# Nanobody designs against a Bacteroidota DUF4398 domain-containing protein

Target, the DUF4398 domain-containing protein: MRPTILTLLFFSVTFVVKAQSSNCNMSVTYSEMAFETYKKAYKTSDQDEMTVLLKKAVEESEQASAYALICNCQIAKNYALNAVTFGKKATKESDISEAKKLSKQAMNMSLDVMTATPNCKQ

Starting nanobody, numbered sequentially rather than by an antibody scheme: QVQLQESGGGLVQPGGSLRLSCAASGSISSIIITGWYRQVPGKERELVATIPRTDVTKFADSARGRFTISRGNAKNTVYLQMNNLKPEDTAVYYCWSIVLLGELGETWGQGTQVTVSS

Predicted structure:
Amino acid sequence: MRPTILTLLFFSVTFVVKAQSSNCNMSVTYSEMAFETYKKAYKTSDQDEMTVLLKKAVEESEQASAYALICNCQIAKNYALNAVTFGKKATKESDISEAKKLSKQAMNMSLDVMTATPNCKQ
Amino acid sequence: QVQLQESGGGLVQPGGSLRLSCAASGSISSIIITGWYRQVPGKERELVATIPRTDVTKFADSARGRFTISRGNAKNTVYLQMNNLKPEDTAVYYCWSIVLLGELGETWGQGTQVTVSS
Repeated sequence: MRPTILTLLFFSVTFVVKAQSSNCNMSVTYSEMAFETYKKAYKTSDQDEMTVLLKKAVEESEQASAYALICNCQIAKNYALNAVTFGKKATKESDISEAKKLSKQAMNMSLDVMTATPNCKQ
Repeated sequence: QVQLQESGGGLVQPGGSLRLSCAASGSISSIIITGWYRQVPGKERELVATIPRTDVTKFADSARGRFTISRGNAKNTVYLQMNNLKPEDTAVYYCWSIVLLGELGETWGQGTQVTVSS
């Protein structure tokens, strides 16, 4: 193998990573934030605190879905929208145990965004 | 439904400034992101800048440092301030939003021409 071929492949990989990263990375970032916020909502026993956290997490999941749309990542978009759905249901739930189950489902959808996004083409 | 109306385009000399405005009407509380695309004839639209409901903004590399995106006090208007304009900034500029009304969708303005020429 010639060293010149290896050097060219390295440059090509570098440019591709830079060109792909911006909007799909934002979807991952917002889903990481949502995951942590849903996790805090899952752990609290204060329902007023849970409601504040769930509303924040829903906004973070909405942002993740928008950036997944921008980067043409349909699977990540759908997972992020599912997190929005579970988060909104959790916000409306008066039974804290059921709200926590819904928060856990939103956490799982947020993790699925992070897992799916690296496999999307731009 | 959400409708977008751009204004503020025009002819400007290199190094000059323009401020584009995008007025949203309709279900504006359902807007998640507003931003600007531009399109040079014969080329694909490219994203210039976004402003989500939060304050975190994002710019294309070519616009970073020269352009500022902001939201008006009434929150139904978004501005693109373009400084130190170059001939390569000549394009049709489109306001655009992502909206969540049951499902996620996009809406576009009609576009405003920006021409940078001496």

All structures and binding outcomes here were predicted by computer, not measured.

Design 1. The change I33->Q was made in CDR1, where the isoleucine lay against target Q63, A66 and Y67. The design was predicted to match the running best, which remained the starting nanobody. The glutamine hydrogen-bonded to Q63 and kept Y67, but left A66. The pose shifted, bringing binder P52 against Q63 and breaking the hydrogen bond from binder T50 to Y67. Gains and losses apparently cancelled.

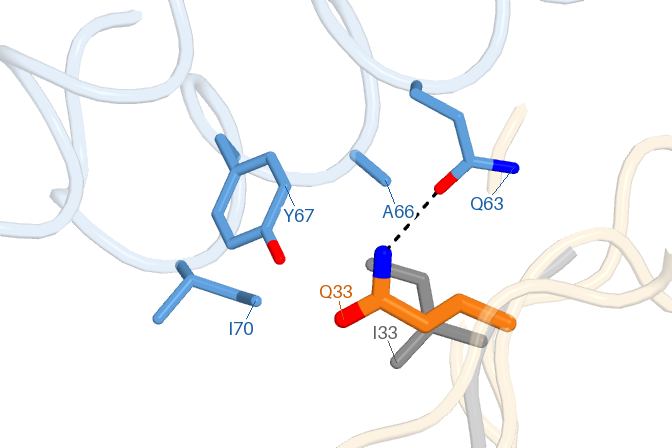
I33->Q near target Q63, A66, Y67 and I70, with the old side chain gray, the new one orange and target residues blue. Dashes in these pictures mark polar contacts in a single prediction; some don't hold up in repeat predictions, and the text doesn't count them.

Design 2. K58->L replaced a CDR2 lysine that had no consistent contact with the target. It probably made no difference to predicted binding and was not kept. The leucine reached target M26, a reasonable nonpolar partner, but that contact seems to have added little in this pose.

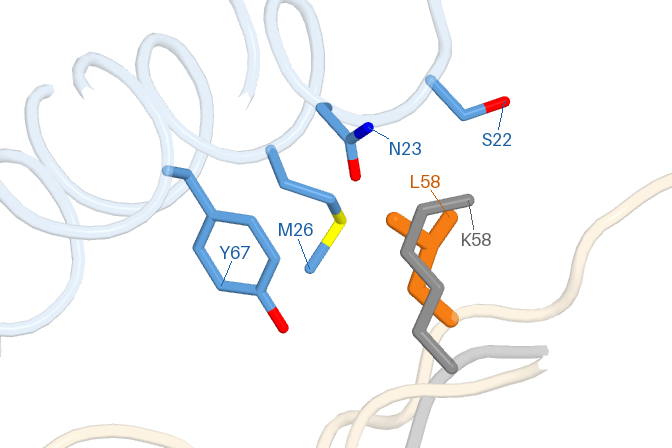
K58->L with target S22, N23, M26 and Y67.

Design 3. P52->L altered a CDR2 proline that only grazed target Y30 and Q63. In comparison to the running best, this binder showed a loss of predicted affinity. It could not be placed on the target with confidence, so no contacts explain the result. A bulky nonpolar side chain may have fitted poorly beside these polar groups.

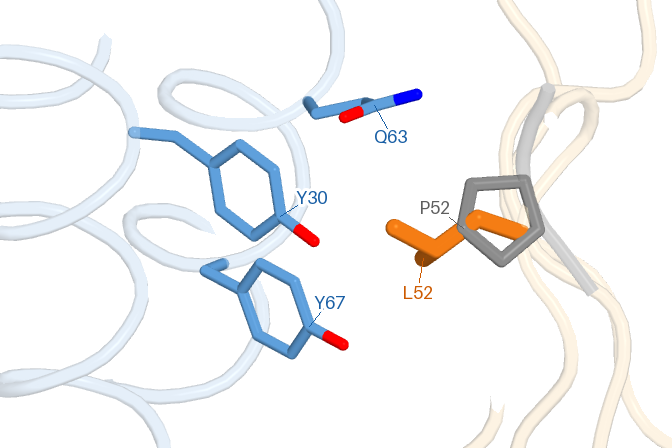
P52->L with target Y30, Q63 and Y67.

Design 4. T54->R was made at a CDR2 threonine with no lasting hold on the target. With this change, the modelled association seemed to hold, and the running best stood. The arginine lay against target E59 and formed a salt bridge with it. Exposed charge pairs often gain little over their interactions with water, which may have been the case here.

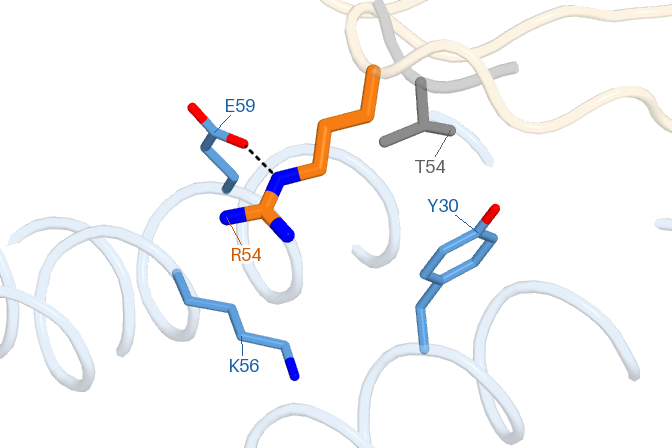
T54->R with target Y30, K56 and E59.

Design 5. P52->D replaced the proline that brushed target Y30 and Q63. The binder was now predicted to bind far more readily, and it became the running best. The aspartate hydrogen-bonded to target Y30 and Y67 and rested against Q63 and Y67. Binder T54 gained a hydrogen bond to Y30 and binder I32 reached A66, while the bonds from the I32 backbone to Q63 and from binder T50 to Y67 disappeared. A carboxylate is a good acceptor for tyrosine hydroxyls, and this short one probably anchored CDR2 to both.

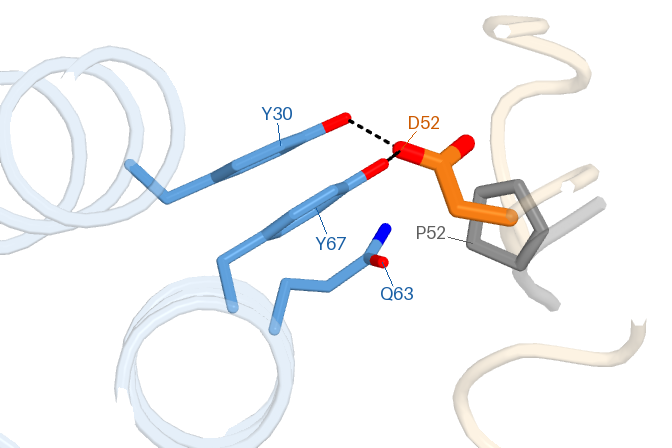
P52->D with target Y30, Q63 and Y67.

Design 6. V56->D was tried on the D52 binder, at a CDR2 valine in slight contact with target M26, Y30 and Y67. The change was strongly unfavorable for predicted binding and was dropped. The new aspartate did hydrogen-bond to Y30. That bond may not have repaid the cost of putting a charge beside M26, close to the carboxylate of binder D52.

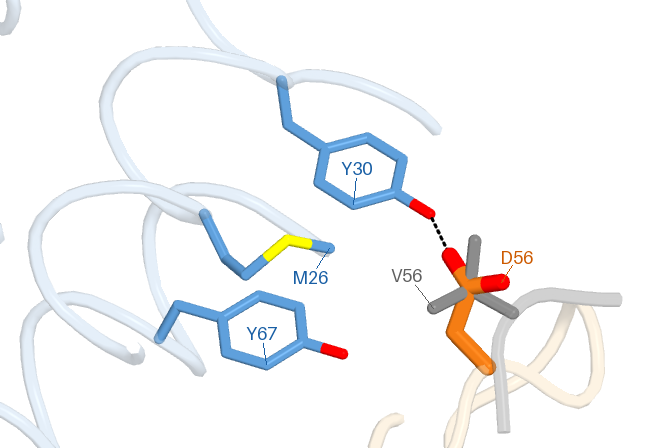
V56->D with target M26, Y30 and Y67.

Design 7. K58->L was tried again, now with D52 present and the lysine lying against target S22 and M26. The design was predicted to outperform the running best and took its place, so later designs started from D52 and L58. The leucine sat against target S22 and N23. The same change had been neutral in design 2, which suggests that D52 had brought position 58 close enough to the target for a compact, uncharged side chain to matter.

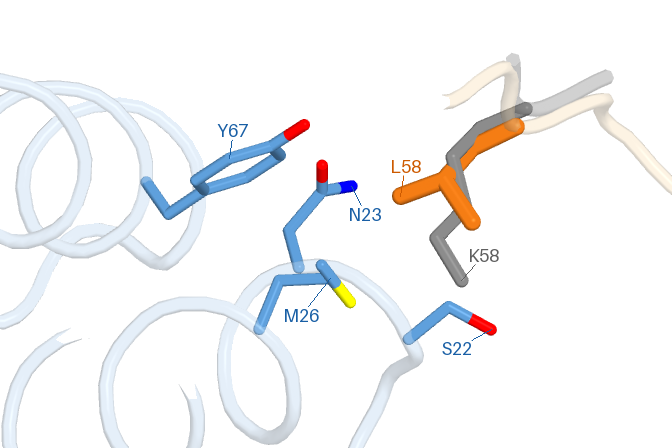
K58->L in the D52 binder, with target S22, N23, M26 and Y67.

Design 8. R53->Y replaced the CDR2 arginine that formed a salt bridge with target E62. It probably impaired binding, according to the prediction, and was not kept. The tyrosine lay against target E59 and Q63. The backbone of binder I32 regained its hydrogen bond to Q63, while binder D52 lost contact with that residue. The likeliest cost was the salt bridge, which a neutral ring could not supply.

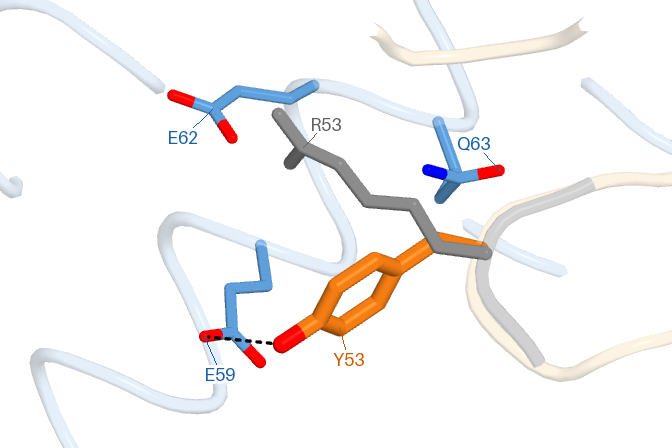
R53->Y with target E59, E62 and Q63.

Design 9. D52->S was made at the aspartate that hydrogen-bonded to target Y30 and Y67 and leaned on Q63 and Y67. Compared with the running best, the binder showed a large loss of predicted affinity. The serine bonded to Q63 and to neither tyrosine. Binder T54 also switched from Y30 to Q63, and binder L58 left target S22. Serine was probably too short to bridge the tyrosines, and the effect spread along CDR2.

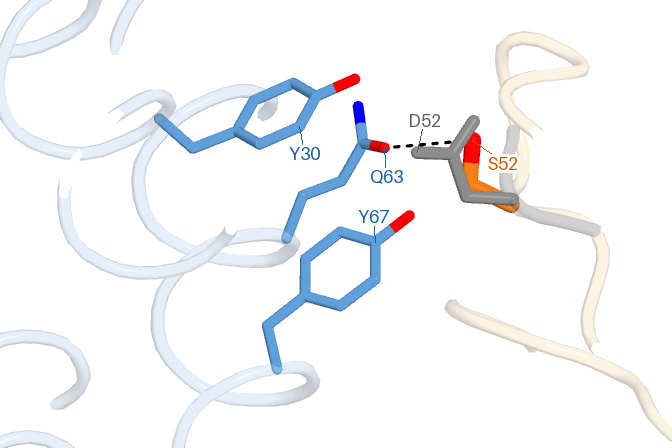
D52->S with target Y30, Q63 and Y67.

Design 10. L104->Y altered a CDR3 leucine nestled against target S65, L69, K77 and L81. With this change, the modelled association seemed to deteriorate sharply. The tyrosine kept L69 and K77 and reached A66, but lost S65 and L81. Elsewhere, binder R53 replaced binder D52 against target Q63. The long, flat ring probably could not settle into a patch that suited a branched aliphatic side chain.

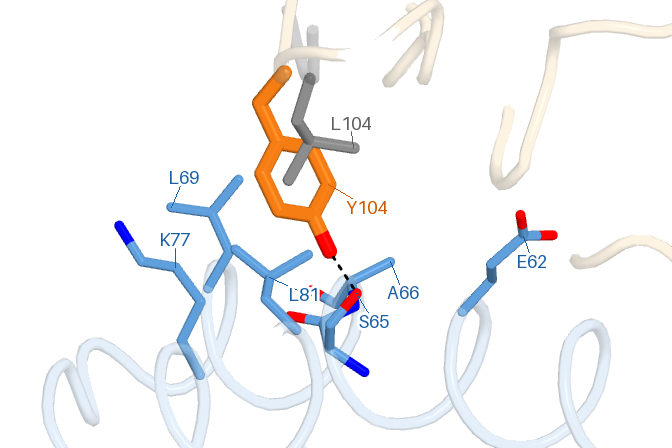
L104->Y with target E62, S65, A66, L69, K77 and L81, the old binder superimposed on the new pose.

Design 11. L100->R was made in CDR3, where the leucine rested on target E62. The binder was now predicted to bind less readily, and the leucine was retained. The arginine lay against target L81 and formed no salt bridge with E62. The change seems to have brought a charge up to a nonpolar surface without giving it a partner.

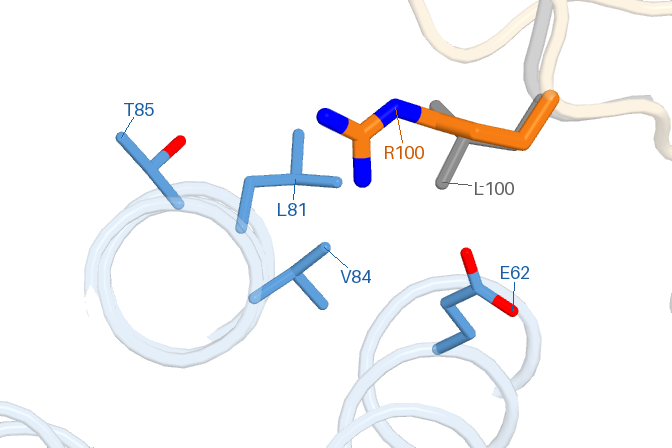
L100->R with target E62, L81, V84 and T85.

Design 12. D52->E lengthened the side chain that hydrogen-bonded to target Y30 and Y67. The change was highly unfavorable for predicted binding. The glutamate still bonded to both tyrosines and lay against Y30, Q63 and Y67, and the backbone of binder I32 bonded to Q63 again. However, binder T54 lost its bond to Y30 and binder I33 came away from target I70. The extra methylene probably preserved the carboxylate's bonds only by displacing its neighbors, so length appeared to matter as much as charge.

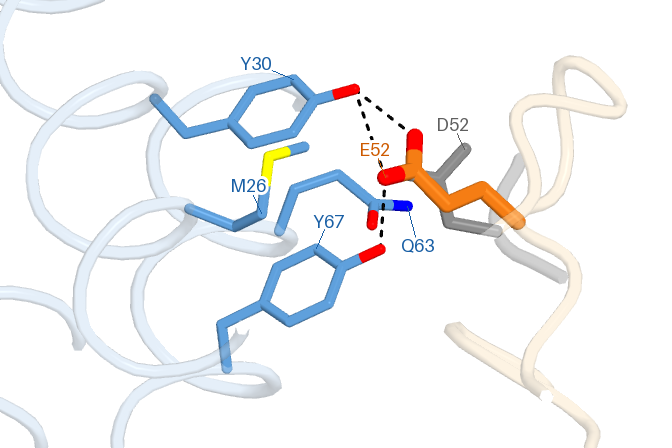
D52->E with target M26, Y30, Q63 and Y67.

Design 13. L104->R replaced the leucine seated on target S65, L69, K77 and L81. The design was predicted to underperform the running best by a wide margin. The arginine made none of those close contacts and put its positive charge near that of K77. Lost nonpolar burial and repulsion probably both contributed, and a new hydrogen bond from binder D52 to target Q63 did not compensate.

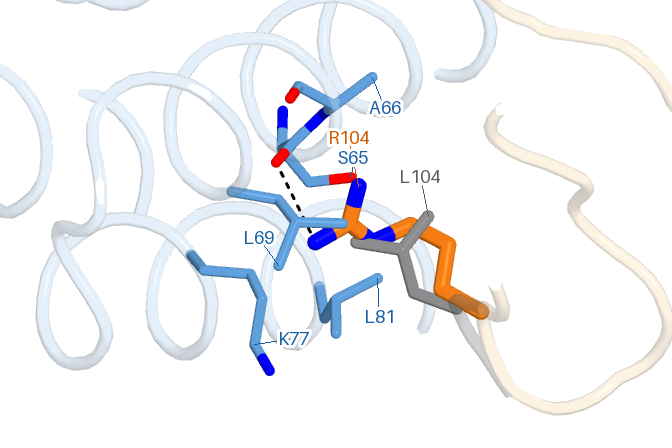
L104->R with target S65, A66, L69, K77 and L81.

Design 14. L104->H was tried at the same leucine, with its contacts to target S65, L69, K77 and L81. The prediction was that it probably impaired binding severely. The histidine kept all of those partners and added a hydrogen bond to S65, so the contacts alone do not explain the loss. Taken with the tyrosine and arginine results, it suggests that this patch preferred a fully nonpolar side chain of leucine's shape.

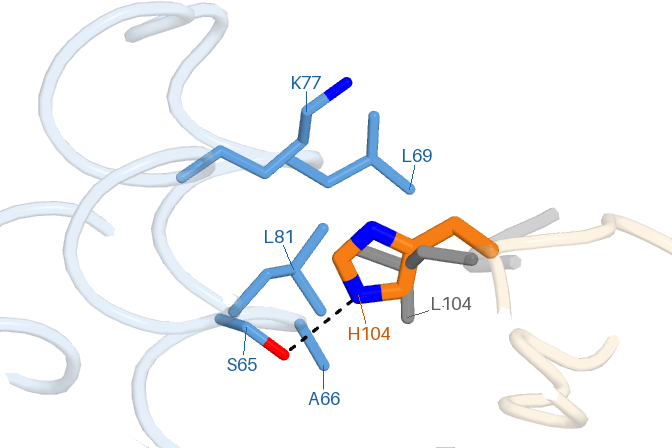
L104->H with target S65, A66, L69, K77 and L81.

Design 15. E106->R reversed the charge of a CDR3 glutamate that lay against target L69. Relative to the running best, the binder showed a loss of predicted affinity. The arginine stayed on L69 and hydrogen-bonded to its backbone, so the cause is not evident from the contacts. A less favorable charge balance with target K77, on the same part of the surface, is one possibility.

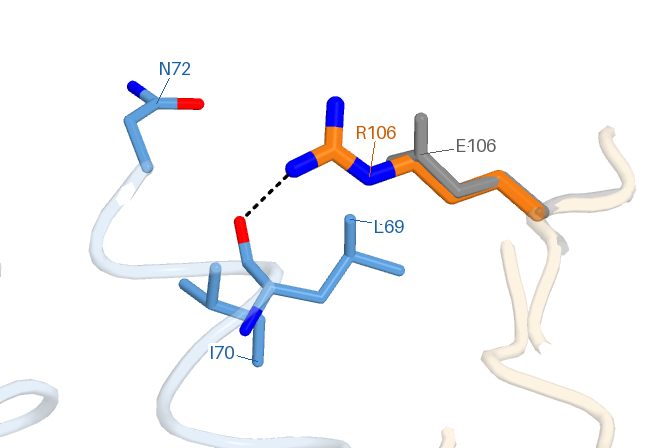
E106->R with target L69, I70 and N72, the old binder superimposed on the new pose.

Design 16. L58->I exchanged the CDR2 leucine on target S22 and N23 for its isomer. The modelled association seemed to hold, and L58 stayed in the running best. The isoleucine kept both contacts and also reached target Y67. The site apparently accepted either branching pattern in a nonpolar side chain of this size.

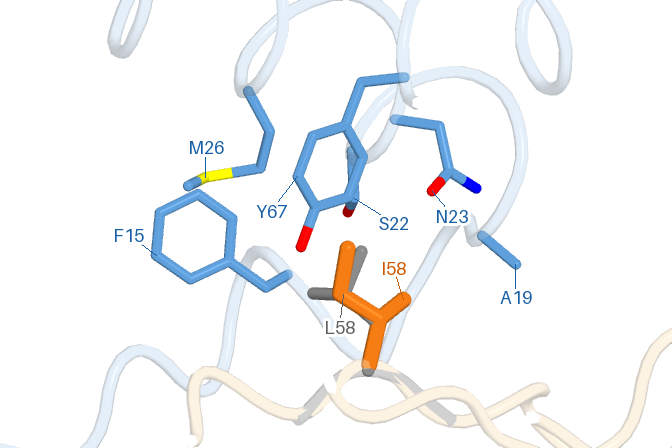
L58->I with target F15, A19, S22, N23, M26 and Y67, the old binder superimposed on the new pose.

Design 17. V56->M replaced the valine that skimmed target M26, Y30 and Y67. The binder was predicted to bind as before, and the change was not carried forward. The methionine settled against M26. Set beside design 6, this suggests that position 56 had room for a longer nonpolar side chain, and that the trouble with aspartate was its charge or polarity.

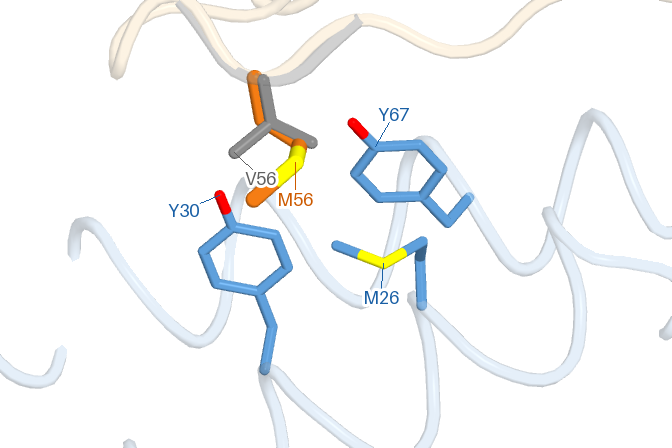
V56->M with target M26, Y30 and Y67.

Design 18. I33->V shortened the CDR1 isoleucine, which now lay against target A66, Y67 and I70. The change was neutral for predicted binding and was not adopted. The valine made only glancing contact with A66 and I70. As glutamine had also been tolerated in the starting nanobody, a close fit here probably contributed little.

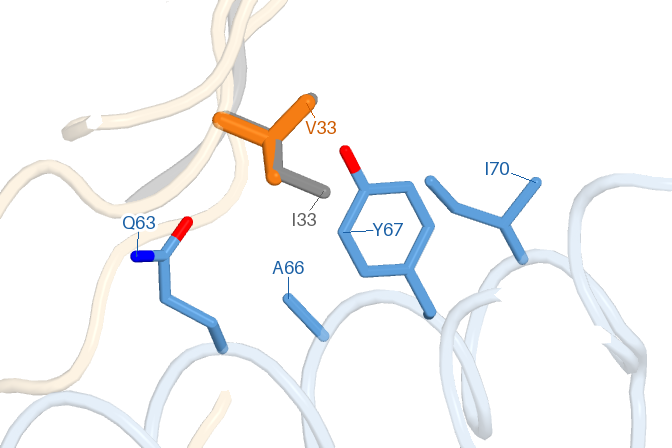
I33->V with target Q63, A66, Y67 and I70.

The best design overall was design 7, carrying P52->D and K58->L. It was predicted to bind far better than the starting nanobody, with a confidently modelled interface.

Final sequence: QVQLQESGGGLVQPGGSLRLSCAASGSISSIIITGWYRQVPGKERELVATIDRTDVTLFADSARGRFTISRGNAKNTVYLQMNNLKPEDTAVYYCWSIVLLGELGETWGQGTQVTVSS

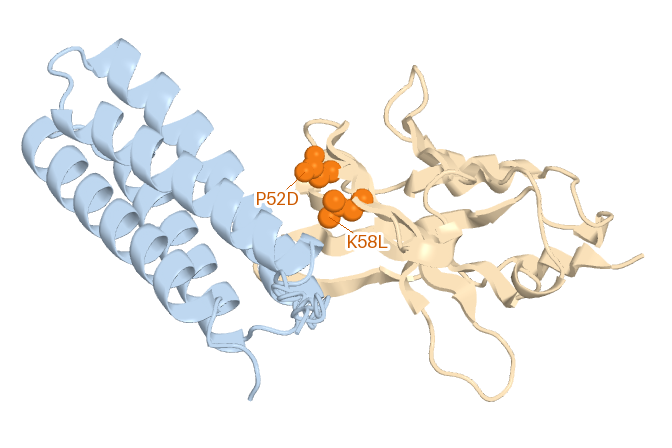
The whole final complex, with the target pale blue, the binder pale orange and the side chains that differ from the start as orange spheres.

On this helical target surface, the predictions favored a polar anchor in CDR2 and a nonpolar one in CDR3. Binder position 52 called for aspartate, bonding to target Y30 and Y67 with support from binder T54 at Y30. Position 104 called for leucine against target S65, L69, K77 and L81. With D52 in place, position 58 did well with leucine or isoleucine against target S22 and N23.

The predictions also favored keeping binder R53 paired with target E62, binder L100 against E62, and binder E106 against target L69. Binder I32, W96 and I98 covered target E62, Q63, A66 and I70 between them, but were never varied. Position 33 was forgiving, and position 56 accepted valine or methionine.

The changes to avoid, by these predictions, were serine, glutamate or leucine at binder position 52, a ring or a positive charge at 104, aspartate at 56, tyrosine at 53, and arginine at 100 or 106. An added hydrogen bond or salt bridge was often not enough to improve predicted binding, and the favored side chains were those that suited their site in size and polarity together.